# Exploring substitutions in an antibody Fv against FliT

The target is the flagellar protein FliT from Paraburkholderia: MIPDSLAQAFALTEAIQTATAENNWVCAAALVEARSPLLMSLQPAQTPEALEIIRAIQRIDGMIALHAQEEKEAMMARQNSAMQKIESVSLYQTTGML

The starting heavy chain (HC) and light chain (LC), each numbered sequentially, are: VH: QVQLQQWGAGLLKPSETLSLTCAVYGGSLSDYDWSWIRQPPGKGLEWIGEILHDGYTIYNPSLKSRVTISVDTSKNQFSLKLSSVTAADTAVYYCARGGGGSPPEGLDNWGQGTLVTVSS VL: DVVMTQSPLSLPVTPGEPASISCRSSQSLLFIFGTNLLDWYLQKPGQSPQLLIYLSYRRASGVPDRFSGSGSGTDFTLKISRVEAEDVGVYYCMQGLHSPDTFGQGTKVEIK

Predicted complex (target, then binder):
Amino acid sequence: MIPDSLAQAFALTEAIQTATAENNWVCAAALVEARSPLLMSLQPAQTPEALEIIRAIQRIDGMIALHAQEEKEAMMARQNSAMQKIESVSLYQTTGML
Amino acid sequence: QVQLQQWGAGLLKPSETLSLTCAVYGGSLSDYDWSWIRQPPGKGLEWIGEILHDGYTIYNPSLKSRVTISVDTSKNQFSLKLSSVTAADTAVYYCARGGGGSPPEGLDNWGQGTLVTVSS
Amino acid sequence: DVVMTQSPLSLPVTPGEPASISCRSSQSLLFIFGTNLLDWYLQKPGQSPQLLIYLSYRRASGVPDRFSGSGSGTDFTLKISRVEAEDVGVYYCMQGLHSPDTFGQGTKVEIK
């Protein structure tokens, strides 16, 4: 038997996973905020079944964090590449015909 | 650089309680999970249990309710108690840092091991 | 409990040659984002185990690139492209997805 709040927290964890897989960071952040009070309401004593769900949430969160970091690095790399191309166009215009 | 050093009594009589301590240097307990693993002489590895970074403990069902893992944040230490020992509990006991919150990286740092012998 | 079965249990090797160790789990270790919660450890003689590979393929810090991991689901492989004398010891796979965490029975690698 697991607490209703833990079941809801797990469902939100799955939704966070989906949002991060789709790069919907605004939605993911809102879901994290919605999940937080459910996790903070958990009692210190938990059944073995509930502990396994808590462990699962932790594992999912670890992979979500890894995914988020990798996507953040990819986004910064794309942004830097675009800035370099714009800078190259500006230099060409400055030194070439104009 | 994280280092784990462990200690405790190495010789026990049957029915006594095994008690081991693991001190963590160069890092904080609060960001990681912490595990105990044992290895009977000449045998493979058995996971005993872990304490999660939020304080919940998860134990191997094979050890039933004989195991307690706890943390002392003021000393940056965590401990293992195994009650009602028998000769079957003779093993080298290891503490280890488990994955933690981001990302899951396995048991990436281990203590030096403590041989615990239970006389028959 | 998830049973982890290693093959072979004993692996005599010639230095400079490749080696391969198999690990099979009784349940899938596939997790989110296409990952697998499967680790490889090496226990050198007289030492504590050390992490070699996590998430089935990622090398731990300081592990030489001659070590590589592959596989998905239930079947995993650790490869050593060129075995060195320092690689002797017992290799263990471990799954961390299904509680309790469980290890394979070990593969003893020794120089022949």

All structures here are modeled, and every statement about binding is a prediction drawn from them, not a measurement.

## HC D33T + LC R58N

HC D33 in CDR-H1 forms a salt bridge with target R59. LC R58 in CDR-L2 forms another with target E70 and rests against L66.

The predicted loss is large. The mutant has no reliable pose, so its contacts are unknown, but removing two charge pairs at once is a plausible cause.

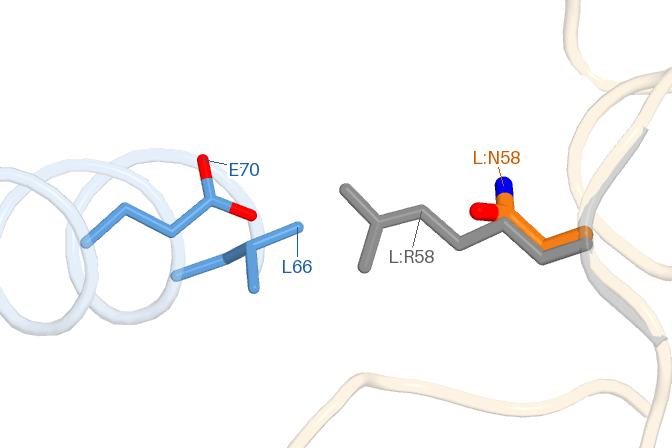
LC R58N overlaid on the earlier pose, with the old side chain gray, the new one orange, and target L66 and E70 blue. Dashes in these pictures mark polar contacts in a single prediction; the description keeps to bonds found in a majority of the models.

## LC L37Y + LC L55I

LC L37 in CDR-L1 grazes target R59, while LC L55 in CDR-L2 sits against target M63.

The calculation strongly disfavors the pair, and the starting design stays. Again no dependable pose emerges. A bulky tyrosine or a beta-branched isoleucine might crowd these loops.

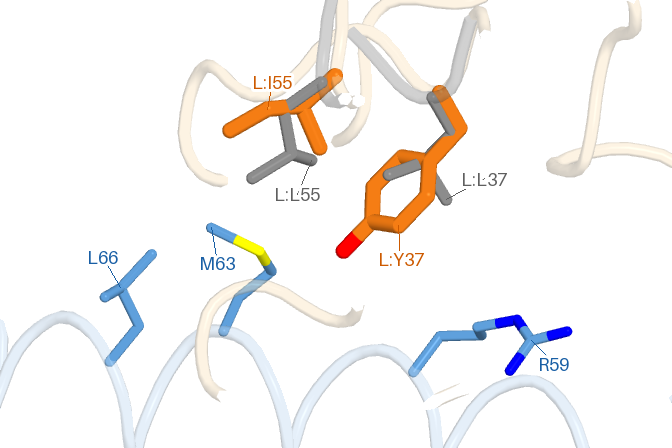
LC L37Y + LC L55I overlaid on the earlier pose, near target R59, M63 and L66.

## HC D54I + HC Y56F

In CDR-H2, HC D54 just reaches target I54. HC Y56 hydrogen-bonds to the backbone of target Q43 and lies against P44, Q46, L51 and I54.

This mutant brings a predicted gain and becomes the best design so far. The isoleucine packs against target I54, while the phenylalanine gives up the hydrogen bond, keeps its other neighbors and adds target L42. This patch seems to suit nonpolar side chains, though either substitution could be responsible.

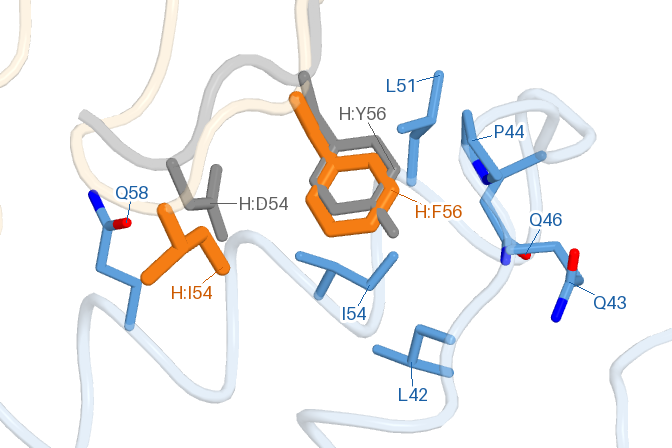
HC D54I + HC Y56F among target L42, Q43, P44, L51 and I54.

## HC G100D + LC R58Y

HC G100 in CDR-H3 brushes target Q58, and LC R58 engages target L66 and E70.

The result is a predicted loss. The aspartate finds no stable partner, the tyrosine offers only a hydrogen bond to E70, and a backbone hydrogen bond from LC G96 to target R55 disappears. Losing the salt bridge or the glycine's flexibility could explain it.

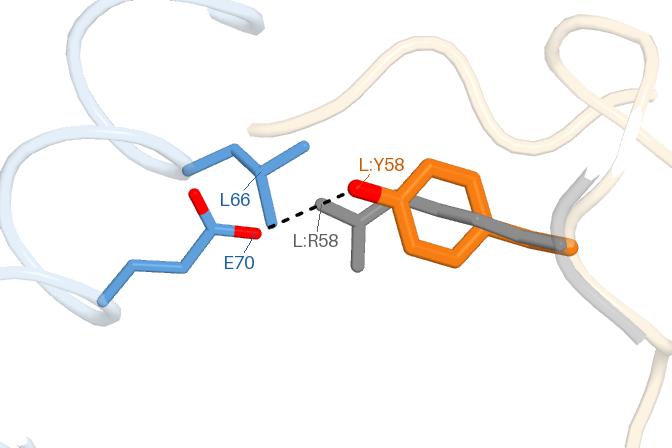
LC R58Y beside target L66 and E70.

## LC F31L + LC L97A

LC F31 in CDR-L1 spans target R59, I60 and M63. LC L97 in CDR-L3 has only marginal contact with target R55.

The pair is disfavored by the calculation. The new leucine reaches only R59, and the alanine makes no lasting contact. The larger aromatic ring probably covers the hydrophobic I60 and M63 better.

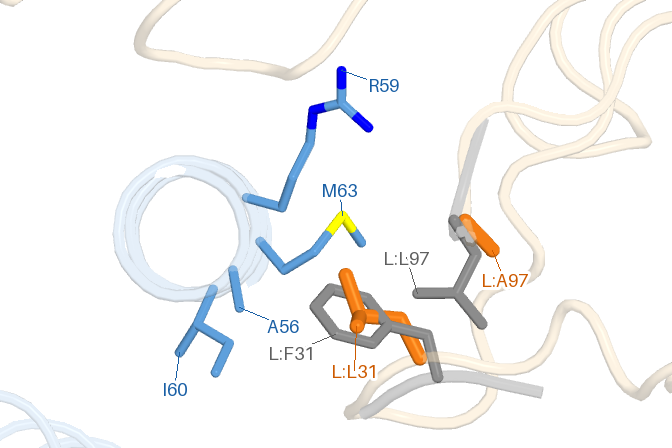
LC F31L + LC L97A with target A56, R59, I60 and M63.

## HC S102M

HC S102 in CDR-H3 skims target G62.

Predicted binding is essentially unchanged, and serine stays. Methionine also only skims G62, so its added bulk apparently goes unused. A new hydrogen bond between LC S99 and target R55 brings no evident benefit.

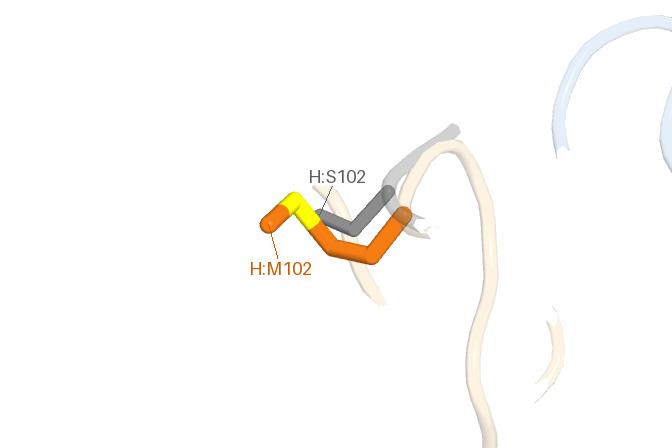
HC S102M, with no target residue close enough to draw.

## LC R58N + LC L97R

LC R58 pairs with target E70 and touches L66, while LC L97 lies at the edge of target R55.

A predicted loss follows. The asparagine has no steady contact, and the new arginine merely grazes target R59. The missing salt bridge is a likely cost, and placing a positive charge near target arginines may be another.

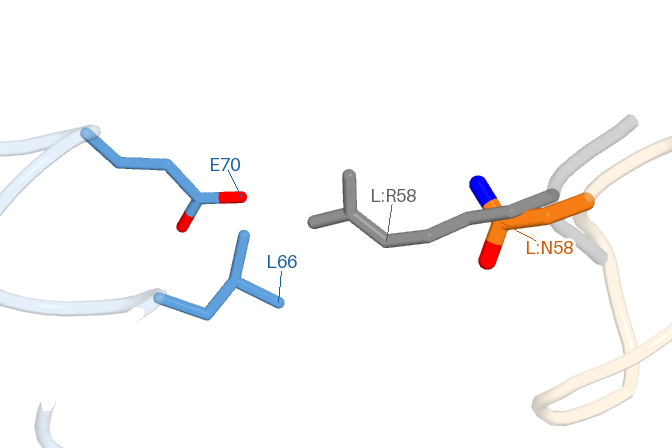
LC R58N near target L66 and E70.

## HC P104V

HC P104 in CDR-H3 rests on target G62 and M63.

The calculation favors valine, which joins the best design so far. It keeps both contacts and adds target R59. Nearby, HC P103 moves its contact from target L66 to R59, HC E105 picks up L66, and LC F33 gains target T20. HC L52 and LC R58 lose packing against target R55 and L66, respectively. Replacing the rigid proline may let the loop settle better against the helix.

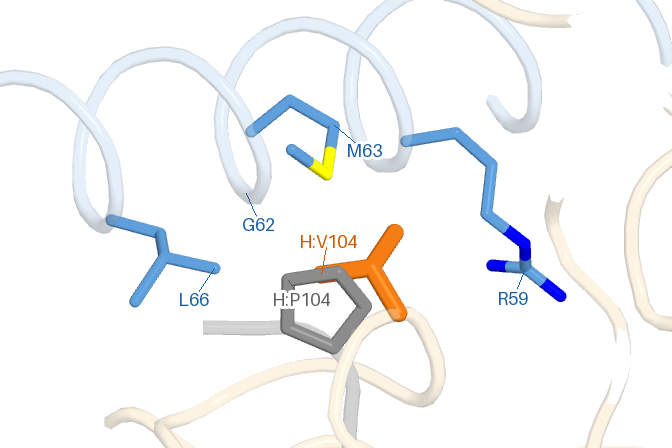
HC P104V facing target R59, G62, M63 and L66.

## HC S102N + LC T35N

HC S102 now lightly touches target Q58 and G62. LC T35 in CDR-L1 leans on target M63.

The prediction hardly moves, so neither substitution is kept. HC N102 packs against G62 and hydrogen-bonds to its backbone, and LC N35 retains M63. Losses elsewhere may offset the new bond: HC P103 leaves target R59, and LC F33 leaves target Q17 and T20.

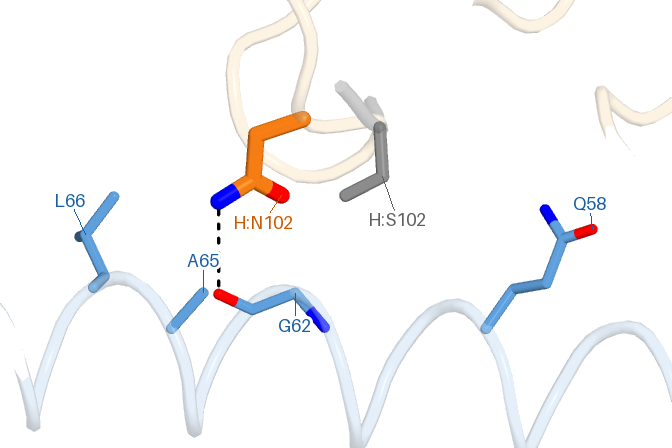
HC S102N near target Q58, G62, A65 and L66.

## LC H98E

LC H98 in CDR-L3 makes glancing contact with target R55.

The calculation is indifferent, and histidine remains. Glutamate stays just as peripheral, which may be why its complementary charge adds nothing. The salt bridge between HC D33 and target R59, which comes and goes between models, reappears here.

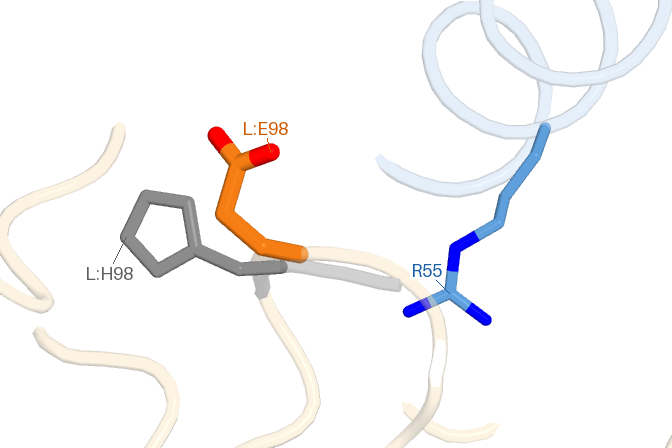
LC H98E beside target R55.

## HC G98L + HC S102N

Within CDR-H3, HC G98 has no regular contact with FliT, and HC S102 brushes target Q58 and G62.

Together the substitutions give a predicted gain, and both enter the best design so far. The asparagine again packs against G62 and bonds to its backbone, while the leucine just reaches target R59. HC P103 gains target Q58, although contacts from HC E105 to target L66, LC F33 to target Q17 and the LC G96 backbone to target R59 drop out. Leucine may brace the loop so that the new bond pays off, but neither substitution is tested alone.

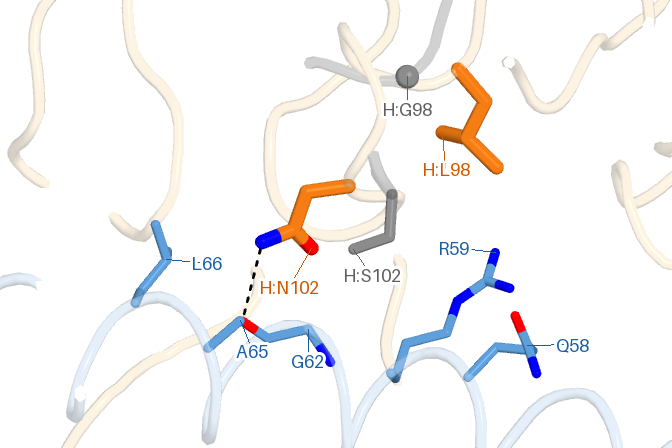
HC G98L + HC S102N along target Q58, R59, G62, A65 and L66.

## HC V104M + LC D101S

HC V104 covers target R59, G62 and M63. LC D101 in CDR-L3 forms a salt bridge with target R55.

This mutant is disfavored by the calculation. Methionine reaches the same residues as valine, while serine offers R55 only a hydrogen bond. Elsewhere, HC I54 loses target Q58 and LC G96 regains its bond to R59. The lost charge pair is a plausible cause, though methionine's bulk may contribute.

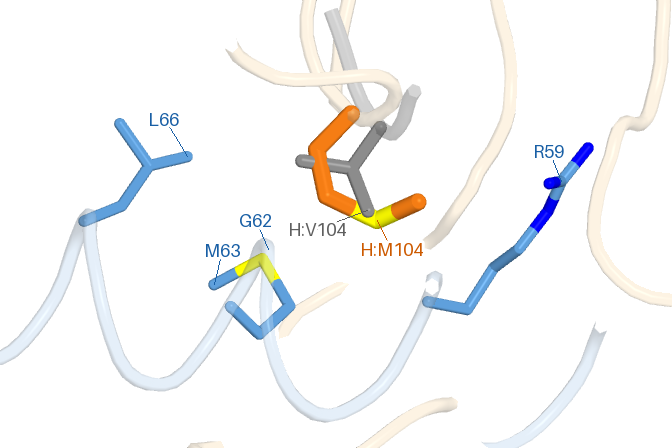
HC V104M against target R59, G62, M63 and L66.

## LC T35H + LC L55V

LC T35 and LC L55 both press against target M63.

Predicted binding stays level, and the pair is set aside. Histidine keeps M63 and adds packing and a hydrogen bond with target E70, while valine shifts to target L66. LC L37, Y57 and R58 gain contacts with target M63, E70 and L66, respectively. These additions do not explain the flat result.

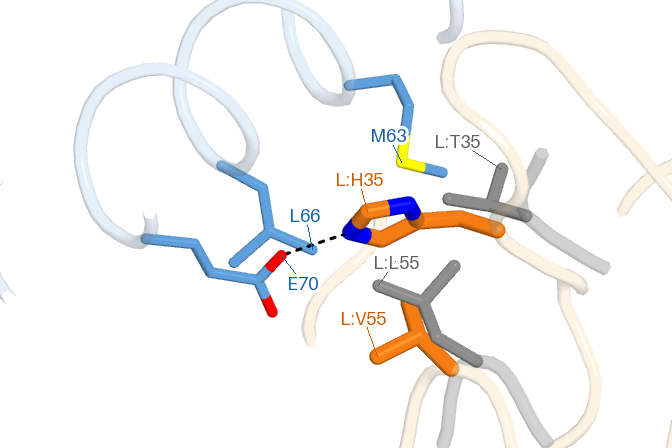
LC T35H + LC L55V around target M63, L66 and E70.

## LC T35S

LC T35, next to target M63, now changes on its own.

There is no clear predicted gain or loss, so threonine stays. Serine preserves the contact, suggesting that threonine's methyl group is dispensable.

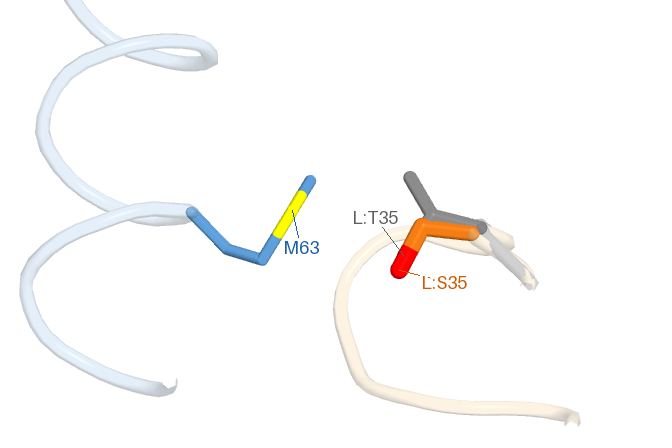
LC T35S next to target M63.

## HC I54T

In the best design so far, HC I54 lies against target Q58.

The calculation finds little difference, and isoleucine is retained. Threonine has no consistent contact with FliT, so this bit of packing appears to contribute little.

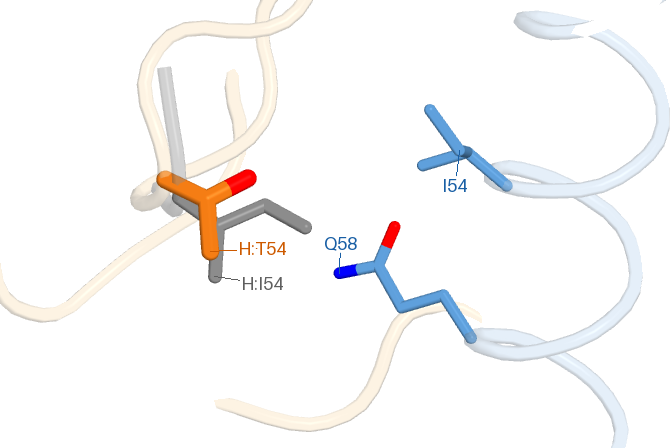
HC I54T near target I54 and Q58.

## LC L55D

LC L55 is part of the nonpolar cover over target M63.

Aspartate produces a predicted loss. It only grazes target M63 and L66, while target Q58 trades packing with HC I54 for a hydrogen bond with HC H53. A short, charged side chain probably suits this hydrophobic surface poorly.

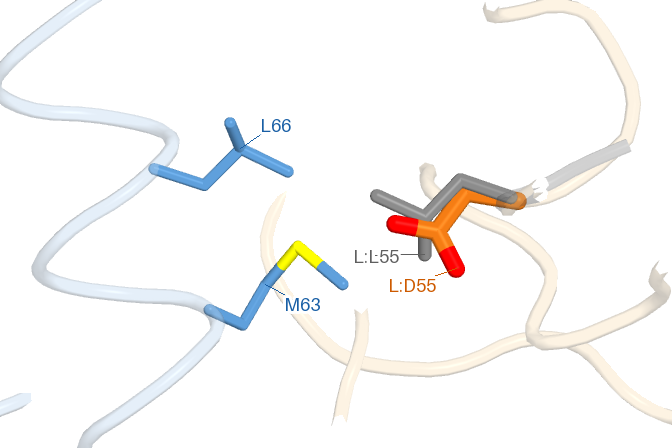
LC L55D beside target M63 and L66.

## The resulting design

The best design overall carries HC D54I + HC Y56F + HC G98L + HC S102N + HC P104V, with the LC unchanged. It shows a large predicted gain over the start, and its interface is modeled with confidence.

Its sequence is: VH: QVQLQQWGAGLLKPSETLSLTCAVYGGSLSDYDWSWIRQPPGKGLEWIGEILHIGFTIYNPSLKSRVTISVDTSKNQFSLKLSSVTAADTAVYYCARLGGGNPVEGLDNWGQGTLVTVSS VL: DVVMTQSPLSLPVTPGEPASISCRSSQSLLFIFGTNLLDWYLQKPGQSPQLLIYLSYRRASGVPDRFSGSGSGTDFTLKISRVEAEDVGVYYCMQGLHSPDTFGQGTKVEIK

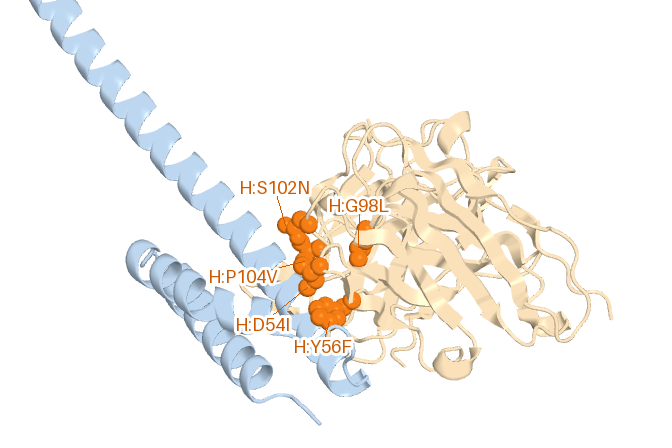
The final complex, with FliT pale blue, the antibody pale orange and the substituted side chains as orange spheres.

## What FliT wants from a binder

The predictions favor matched charges: acidic HC E50 facing target R55 and R59, acidic LC D101 facing R55, and basic LC R58 facing target E70. They also favor hydrophobic cover around target I60, M63 and I64, supplied by aromatic LC F31 and F33 and aliphatic LC I32 and L55.

On the HC, the preferred combination puts F56 on the patch around target L42 and L51, V104 against target R59, G62 and M63, and N102, accompanied by HC L98, at the backbone of target G62. HC 54, LC 35 and LC 98 appear more tolerant.

The calculations argue against aspartate at LC 55, and against the combinations that shrink LC F31, remove the charge of LC R58 or LC D101, or pair LC L37Y with LC L55I. Extra contacts alone do not guarantee a predicted gain.